# Mutating a minibinder against a Desulfosporosinus GNAT domain protein

The target was an acetyltransferase (GNAT) domain-containing protein from Desulfosporosinus.

Target sequence: MERVRKFKPEDTKEIIGVYIDTYAQEPWKEDWHPESVRQRISDLTISPISICYVICDENGLIVGGLFGRRNIFLAAKELFIDEFFISSKHQRNGYGSKLMNFVGIELKKEGYSCLVLNTERGYPSVIFYKNNGFRIKESNIFMYKNI

Starting binder, the first reference: RYNPMNDGGATLEELEELFEETLAEILRKMAEVPPGDGEKRRELEQHLAKNIEVYVANVKQTKEYEAAQQ

Computed backbone of the complex, before any changes:
């Protein structure tokens, strides 16, 4: 039985492995150094406002995760999702939708009203998020400055 | 920061529609690039190339998945 649960520090090594393996595959073919992933996961999970979940397969192996943070906006409490991934080996089993749905239901009980994220135009993740009830906020733009 | 994700749940039709929309948007933006703004033109060219690569990879994966379901 697949299961969604809160991330715990003991999951870190397994999550690093899943992250690296997932993004090493086509089309990303990313070559992450394990320590860089460890630092990223640590940064996303150490804060009092961190809200992080994992999804496990029927054998208890972690197959994906959602790493976010509480975000206060006006009178609202929102989850800002920083990382969301499902193992490349476990795609098309509904794990992504199950994880997203579980988190939404749980956070609604805690007074959250919104899940917020940024993603890349043209990537299949846009299709996934739309199918899971996300809408594009057309007035938003992403800006950067090299320094 | 964007959230990289591969759930792989898209259909061939959804992938094609997304790609066509994205391609049209990129081409529209490229037509608006002023002469002499080579940095913006290069950025859009890289975005286009990456989107083609992503699309091709996901179509291939989806066709393999759908064939296995037959």
């Amino acid at each position: 039985m697949e299961r969604v649960r809160k991330f715990k520090p003991e999951d870190t090594k397994e999550i690093i492995g899943v992250y690296i393996d997932t993004y090493a595959q086509e089309p990303w073919k990313e070559d992450w150094h394990p320590e860089s992933v460890r630092q990223r996961i640590s940064d996303l999970t150490i804060s009092p406002i961190s809200i992080c979940y994992v999804i496990c397969d029927e054998n208890g192996l972690i197959v994906g995760g959602l790493f976010g943070r509480r975000n206060i906006f006006l009178a609202a409490k929102e989850l800002f999702i920083d990382e969301f991934f499902i193992s490349s080996k476990h795609q098309r089993n509904g794990y992504g939708s199950k994880l997203m749905n579980f988190v939404g239901i749980e956070l609604k009980k805690e007074g959250y009203s919104c899940l917020v994220l940024n993603t890349e135009r043209g990537y299949p993740s846009v299709i996934f998020y739309k199918n899971n009830g996300f809408r594009i906020k057309e007035s938003n733009i992403f800006m950067y400055k090299n320094i | 920061r964007y959230n990289p994700m591969n759930d792989g749940g898209a259909t061939l039709e959804e992938l094609e529609e997304l790609f066509e929309e994205t391609l049209a948007e990129i081409l529209r933006k490229m037509a608006e690039v002023p002469p002499g703004d080579g940095e913006k033109r290069r950025e859009l060219e890289q975005h286009l190339a990456k989107n083609i690569e992503v699309y091709v990879a996901n179509v291939k994966q989806t066709k393999e998945y759908e064939a296995a379901q037959q």

Nothing here was measured experimentally; both the structures and the effects on binding are computational predictions.

## Asp7 to Pro and Glu14 to Arg

The binder's loop residue Asp7 hydrogen-bonded to target Gln91, Arg92 and Gly96 and lay against Phe128, while Glu14, in binder helix 1, touched target Ile127. Replacing them with proline and arginine was predicted to hurt binding severely. No reliable pose emerged, but proline lacks both a backbone NH and a carboxylate, so it may have disrupted the loop's hydrogen bonds.

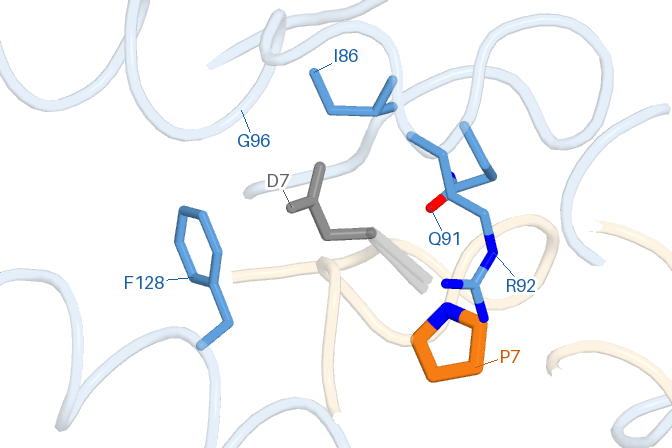
Asp7 to Pro on the earlier pose, old side chain gray and new orange, with target Ile86, Gln91, Arg92, Gly96 and Phe128 blue. In every panel, a dashed line is a polar contact in that particular model; the text goes by what most predictions agree on, which may be fewer bonds.

## Met5 to Glu, Leu18 to Ala and Glu53 to Pro

Binder Met5 rested on target Phe84, and binder Leu18 on target Gly122, Val126 and Ile127; Glu53, in binder helix 2, sat near the target's like-charged Glu26. Following mutation to glutamate, alanine and proline, respectively, the complex showed impaired predicted binding. Its geometry was uncertain, leaving lost hydrophobic contact and a proline-distorted helix as plausible causes.

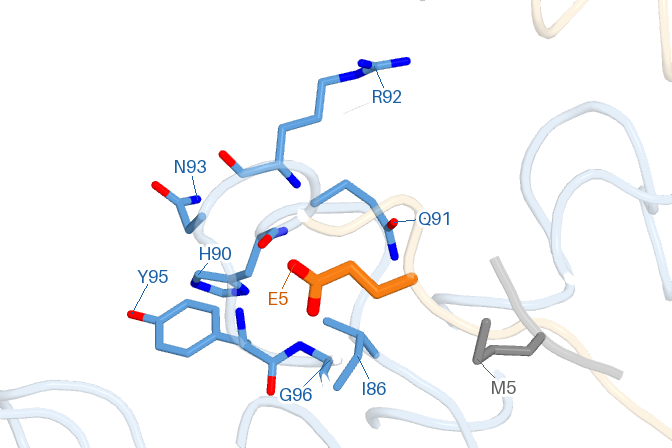
Met5 to Glu on the earlier pose, near target Ile86, Gln91 and Arg92.

## Asp7 to Phe and Asn51 to Asp

This variant put phenylalanine at binder Asp7, the partner of target Gln91, Arg92 and Gly96, and aspartate at binder Asn51, which grazed target Arg121 and Gly122. Predicted affinity decreased relative to the reference. The binder could not be placed reliably, though a phenyl ring could hardly replace the aspartate's hydrogen bond to the target backbone.

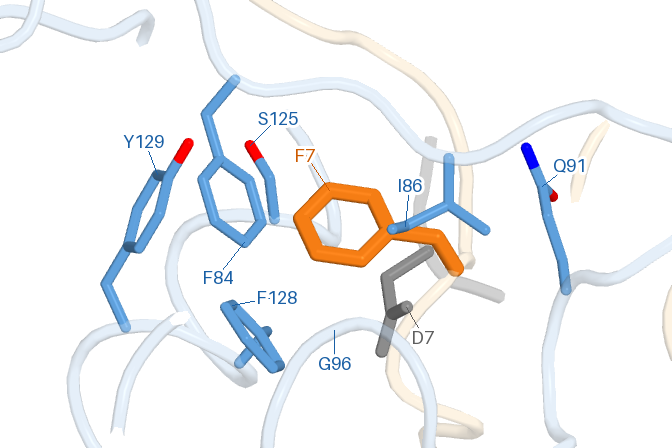
Asp7 to Phe, with target Phe84, Gln91, Gly96 and Phe128.

## Tyr2 to His and Thr62 to Gln

Binder Tyr2 only brushed target Asp82 and Asn118, and binder Thr62 hydrogen-bonded to target Arg92. Compared with the reference, the binder carrying His2 and Gln62 showed essentially no change in predicted affinity and was not kept. The glutamine preserved the bond, while the histidine settled among target Ile81, Leu117, Thr119 and Tyr129. Losses elsewhere, including binder Asp7's backbone bond to target Gln91, may have offset those gains.

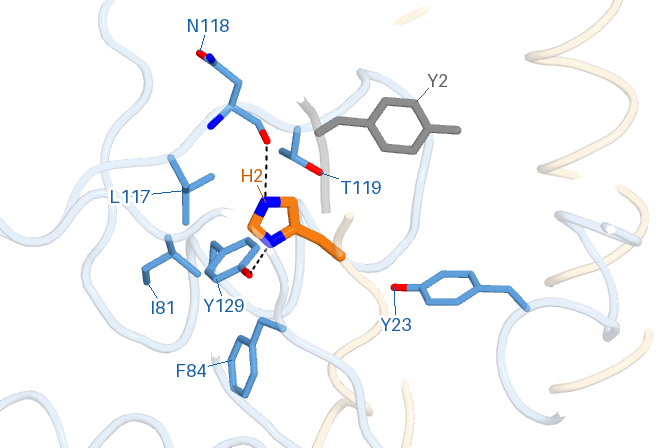
Tyr2 to His, with the old binder overlaid on the new pose, among target Tyr23, Ile81, Leu117 and Tyr129.

## Tyr2 to Ala

Next, alanine alone replaced binder Tyr2, with its marginal contact to target Asp82 and Asn118. It was predicted to help binding, and this variant became the reference.

Ala2 nestled against target Leu117 and Tyr129, its backbone hydrogen-bonding to Thr119 and Tyr129. Its neighbours engaged too: binder Arg1 gained a backbone bond to target Glu83, binder Asn3 paired with the backbone of target Phe84, and binder Pro4 lay against that same residue. The small methyl group probably let the N-terminal loop approach the target strand closely enough for main-chain pairing.

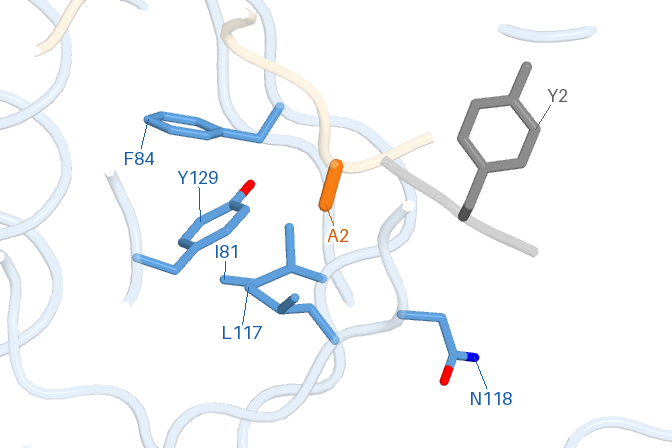
Tyr2 to Ala, with the old binder overlaid on the new pose, beside target Phe84, Leu117 and Tyr129.

## Leu15 to Phe and Tyr65 to Leu

On the binder's helices, Leu15 touched target Pro124 and Tyr65 leaned on target Arg92. After their mutation to phenylalanine and leucine, modelled binding was greatly impaired, with no dependable pose. Crowding at the proline or loss of an aromatic face beside the arginine could each have contributed.

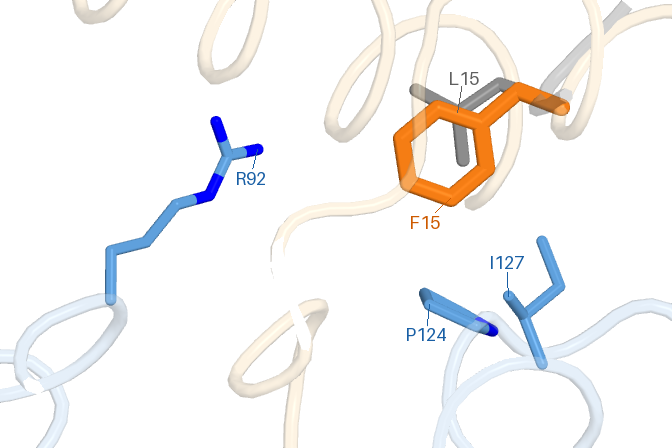
Leu15 to Phe, with target Arg92, Pro124 and Ile127.

## Met5 to Phe

Binder Met5 now lay among target Pro27, Trp28, Tyr123 and Pro124, sharing a main-chain hydrogen bond with Ser125. With phenylalanine there, predicted affinity fell below that of the reference. The ring merely skimmed target Gln91 and Pro124, suggesting that in this binder it could not settle where the flexible methionine had.

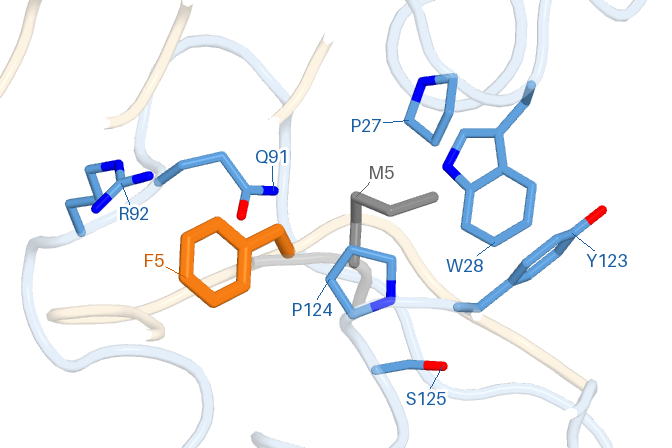
Met5 to Phe, with target Pro27, Trp28, Gln91 and Pro124.

## Lys63 to Ile

Lys63, in binder helix 2, made no persistent contact with the target. Against the reference, the isoleucine variant showed a loss of predicted affinity. Ile63 stayed clear of the target as well. Binder Met5 lost target Pro27 and binder Glu14 regained target Ile127, but the contacts offered no clear explanation.

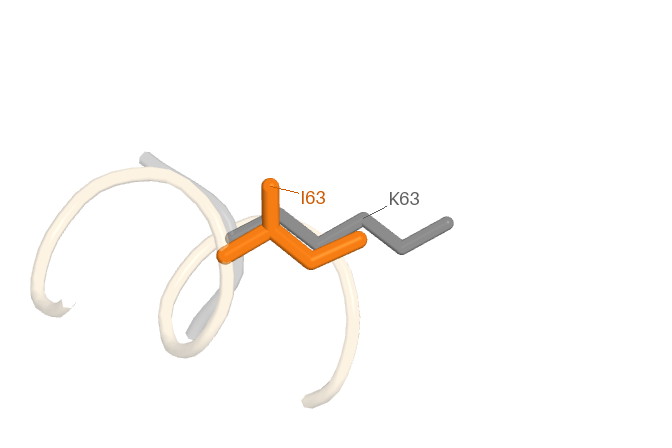
Lys63 to Ile, with no target residue near enough to draw.

## Met5 to Phe and Ala57 to Ser

Here phenylalanine replaced binder Met5, between target Trp28 and Pro124, and serine replaced binder Ala57, at the fringe of target Glu26 and Pro27. The pair was predicted to hurt binding. Ser57 remained peripheral, while Phe5 moved over to target Ile86, Gln91 and Phe128. Abandoning the methionine's site and its backbone bond to target Ser125 probably cost more than the move returned.

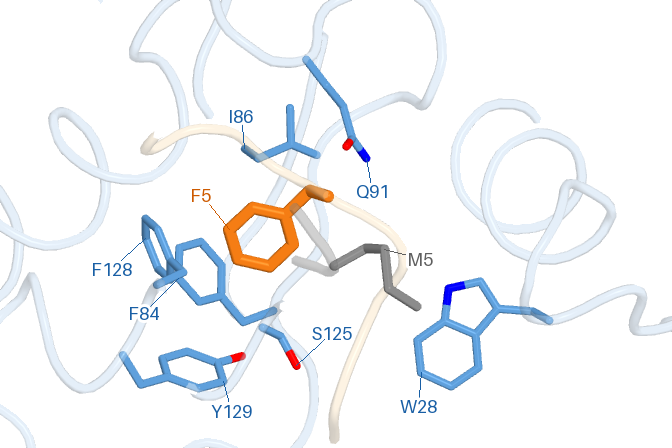
Met5 to Phe, with target Trp28, Ile86, Gln91 and Phe128.

## Arg1 to Lys, Ala2 to Ile and Ala10 to Phe

Binder Arg1 formed a salt bridge with target Glu30 and hydrogen bonds with Tyr19 and the strand from Asp82 to Phe84. Binder Ala2 touched target Leu117 and Tyr129, and binder Ala10 touched target Ile127. Following mutation to lysine, isoleucine and phenylalanine, computed binding was weaker.

Lys1 kept the salt bridge but lost target Tyr19, and Phe10 added target Pro124 and Phe128. Ile2 lacked the alanine's backbone bonds, perhaps because its branched side chain displaced the loop, although no mutation could be singled out.

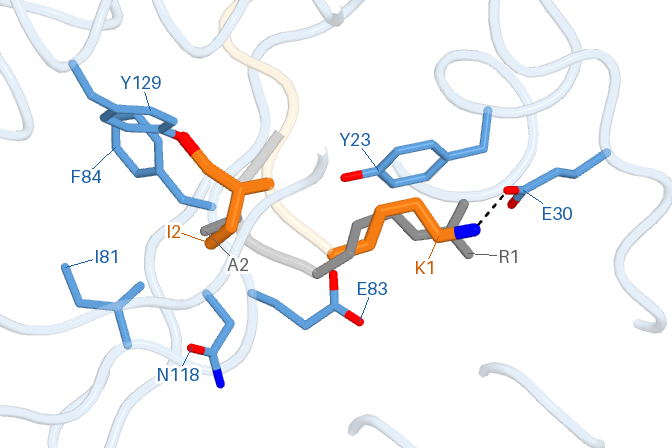
Arg1 to Lys and Ala2 to Ile, with target Tyr23, Glu30, Glu83, Phe84 and Tyr129.

## Pro4 to Ser and Gly8 to Phe

Binder Pro4 sat against target Phe84, Ser125, Phe128 and Tyr129, while binder Gly8 scarcely reached target Phe128. With Ser4 and Phe8, predicted affinity decreased relative to the reference. Phe8 did engage target Phe128, but Ser4 shifted to target Tyr23 and Trp28, and binder Asn3 lost its pairing with target Phe84. Proline's rigid, nonpolar ring may have both suited the aromatic patch and held the loop in register.

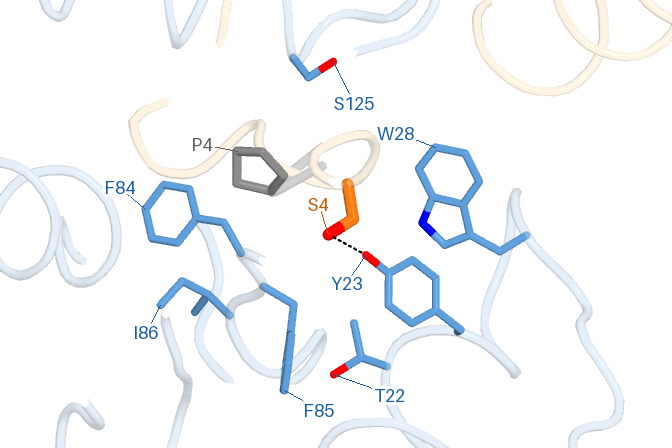
Pro4 to Ser, with target Tyr23, Trp28, Phe84 and Ser125.

## Val54 to Thr

Val54, in binder helix 2, contacted target Pro27 and Tyr123. Compared with the reference, the binder carrying threonine lost predicted affinity. The similarly shaped Thr54 kept the same partners, so the likely penalty was partial burial of a hydroxyl against a largely nonpolar surface.

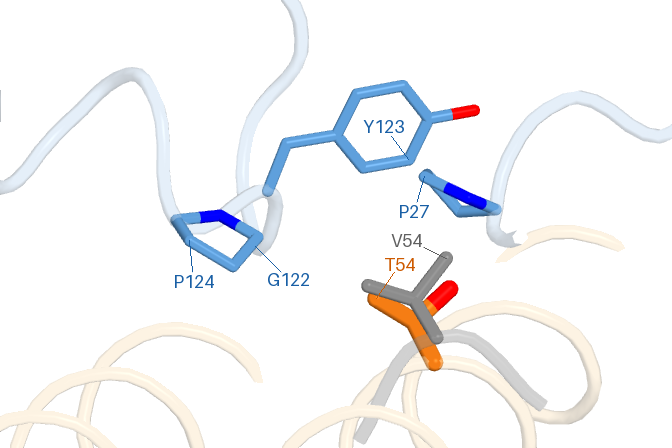
Val54 to Thr, with target Pro27, Gly122, Tyr123 and Pro124.

## Ala2 to Leu

Leucine was then tried alone at binder Ala2, which fitted against target Leu117 and Tyr129. It was predicted to hurt binding. Leu2 reached further, touching target Glu83 and Phe84 as well, but the backbone bonds to target Thr119 and Tyr129 disappeared, as did binder Asp7's pairing with target Arg92. Bulk here apparently disturbed hydrogen bonding along the loop.

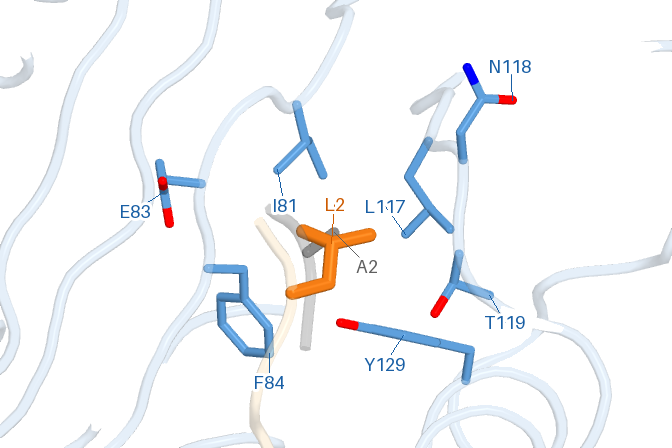
Ala2 to Leu, with target Glu83, Phe84, Leu117, Thr119 and Tyr129.

## Ala2 to Phe and Pro4 to Val

Binder Ala2 and Pro4 both touched target Tyr129, and their backbones bonded to target Thr119 and Gln91, respectively. Following mutation to phenylalanine and valine, the complex showed poorer predicted binding. Phe2 spread across the target strands bearing Ile81 and Leu117, and Val4 slid toward target Phe85 and Ile86. Those backbone bonds were lost, again suggesting that broader packing could not compensate for a displaced main chain.

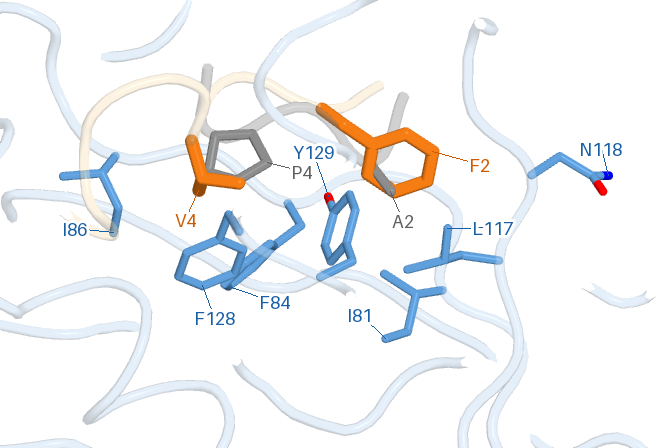
Ala2 to Phe and Pro4 to Val, with target Ile81, Phe84, Ile86, Leu117 and Tyr129.

## Glu20 to Met, Ala57 to Ser and Asn58 to Gln

In the binder's helices, Glu20 had no lasting target partner, Ala57 grazed target Glu26 and Pro27, and Asn58 touched target Pro124. With Met20, Ser57 and Gln58, predicted affinity increased, and all three passed into the new reference. Contacts at these positions were essentially unchanged, although binder Leu18 gained target Tyr123. The helices may have settled slightly differently, but the contacts did not reveal which mutation mattered.

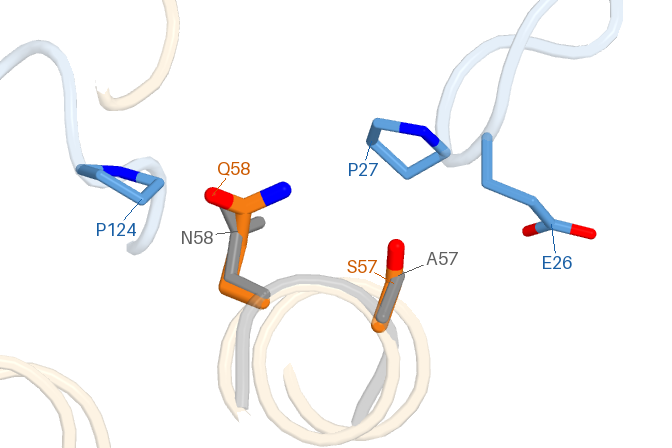
Asn58 to Gln and Ala57 to Ser, with target Glu26, Pro27 and Pro124.

## Met5 to Phe and Gln58 to Gly

Binder Met5 and Gln58 both touched target Pro124, the methionine also reaching target Pro27, Trp28 and Tyr123. In comparison to the reference, the binder carrying Phe5 and Gly58 showed a gain in predicted affinity, and both mutations were kept.

This time Phe5 stayed against target Pro27, Trp28 and Pro124 and retained the backbone bond to Ser125. Gly58 had no regular partner, while binder Ser57 closed onto target Glu26 and Pro27. Removing the side chain at 58 plausibly made room for the ring, which had been displaced in the variants bearing Asn58, although glycine was never tested alone.

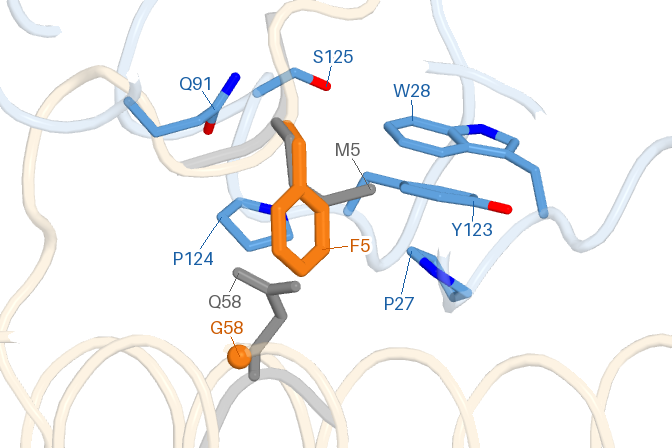
Met5 to Phe and Gln58 to Gly, with target Pro27, Trp28, Pro124 and Ser125.

## What this target wants from a binder

That variant was the best overall, with a confidently modelled interface and far better predicted binding than the start. It carried Tyr2 to Ala, Met5 to Phe, Glu20 to Met, Ala57 to Ser and Asn58 to Gly.

Final binder: RANPFNDGGATLEELEELFMETLAEILRKMAEVPPGDGEKRRELEQHLAKNIEVYVSGVKQTKEYEAAQQ

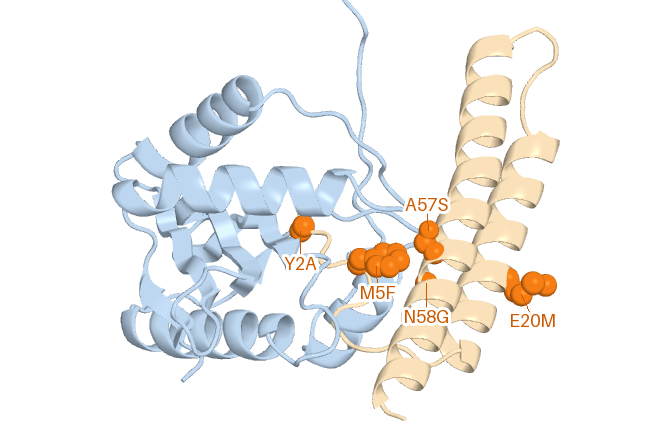
The whole final complex, target pale blue and binder pale orange, with side chains that differ from the start as orange spheres.

The predictions favored a binder whose N-terminal loop lay close enough to hydrogen-bond through its backbone. That loop had arginine at 1 for target Glu30 and Tyr19, a small alanine at 2 beside target Leu117 and Tyr129, Asn3 paired with target Phe84, proline at 4 on the aromatic patch, and aspartate at 7 against target Gln91, Arg92 and Gly96. Position 5 needed a hydrophobic side chain between target Trp28 and Pro124, with phenylalanine favored only in the variant that also had Gly58.

On the binder's helices, the predictions favored nonpolar Val54 against target Pro27 and Tyr123. They also supported keeping binder Leu15 and Leu18 on the target surface from Gly122 to Ile127, and binder Tyr65 on target Arg92, though these were only mutated in combination. They argued against bulk at position 2, a hydroxyl at 54, isoleucine at 63 and, less directly, replacing Pro4 or Asp7. Extra side-chain contact did not improve predicted binding when it came at the expense of the loop's backbone hydrogen bonds.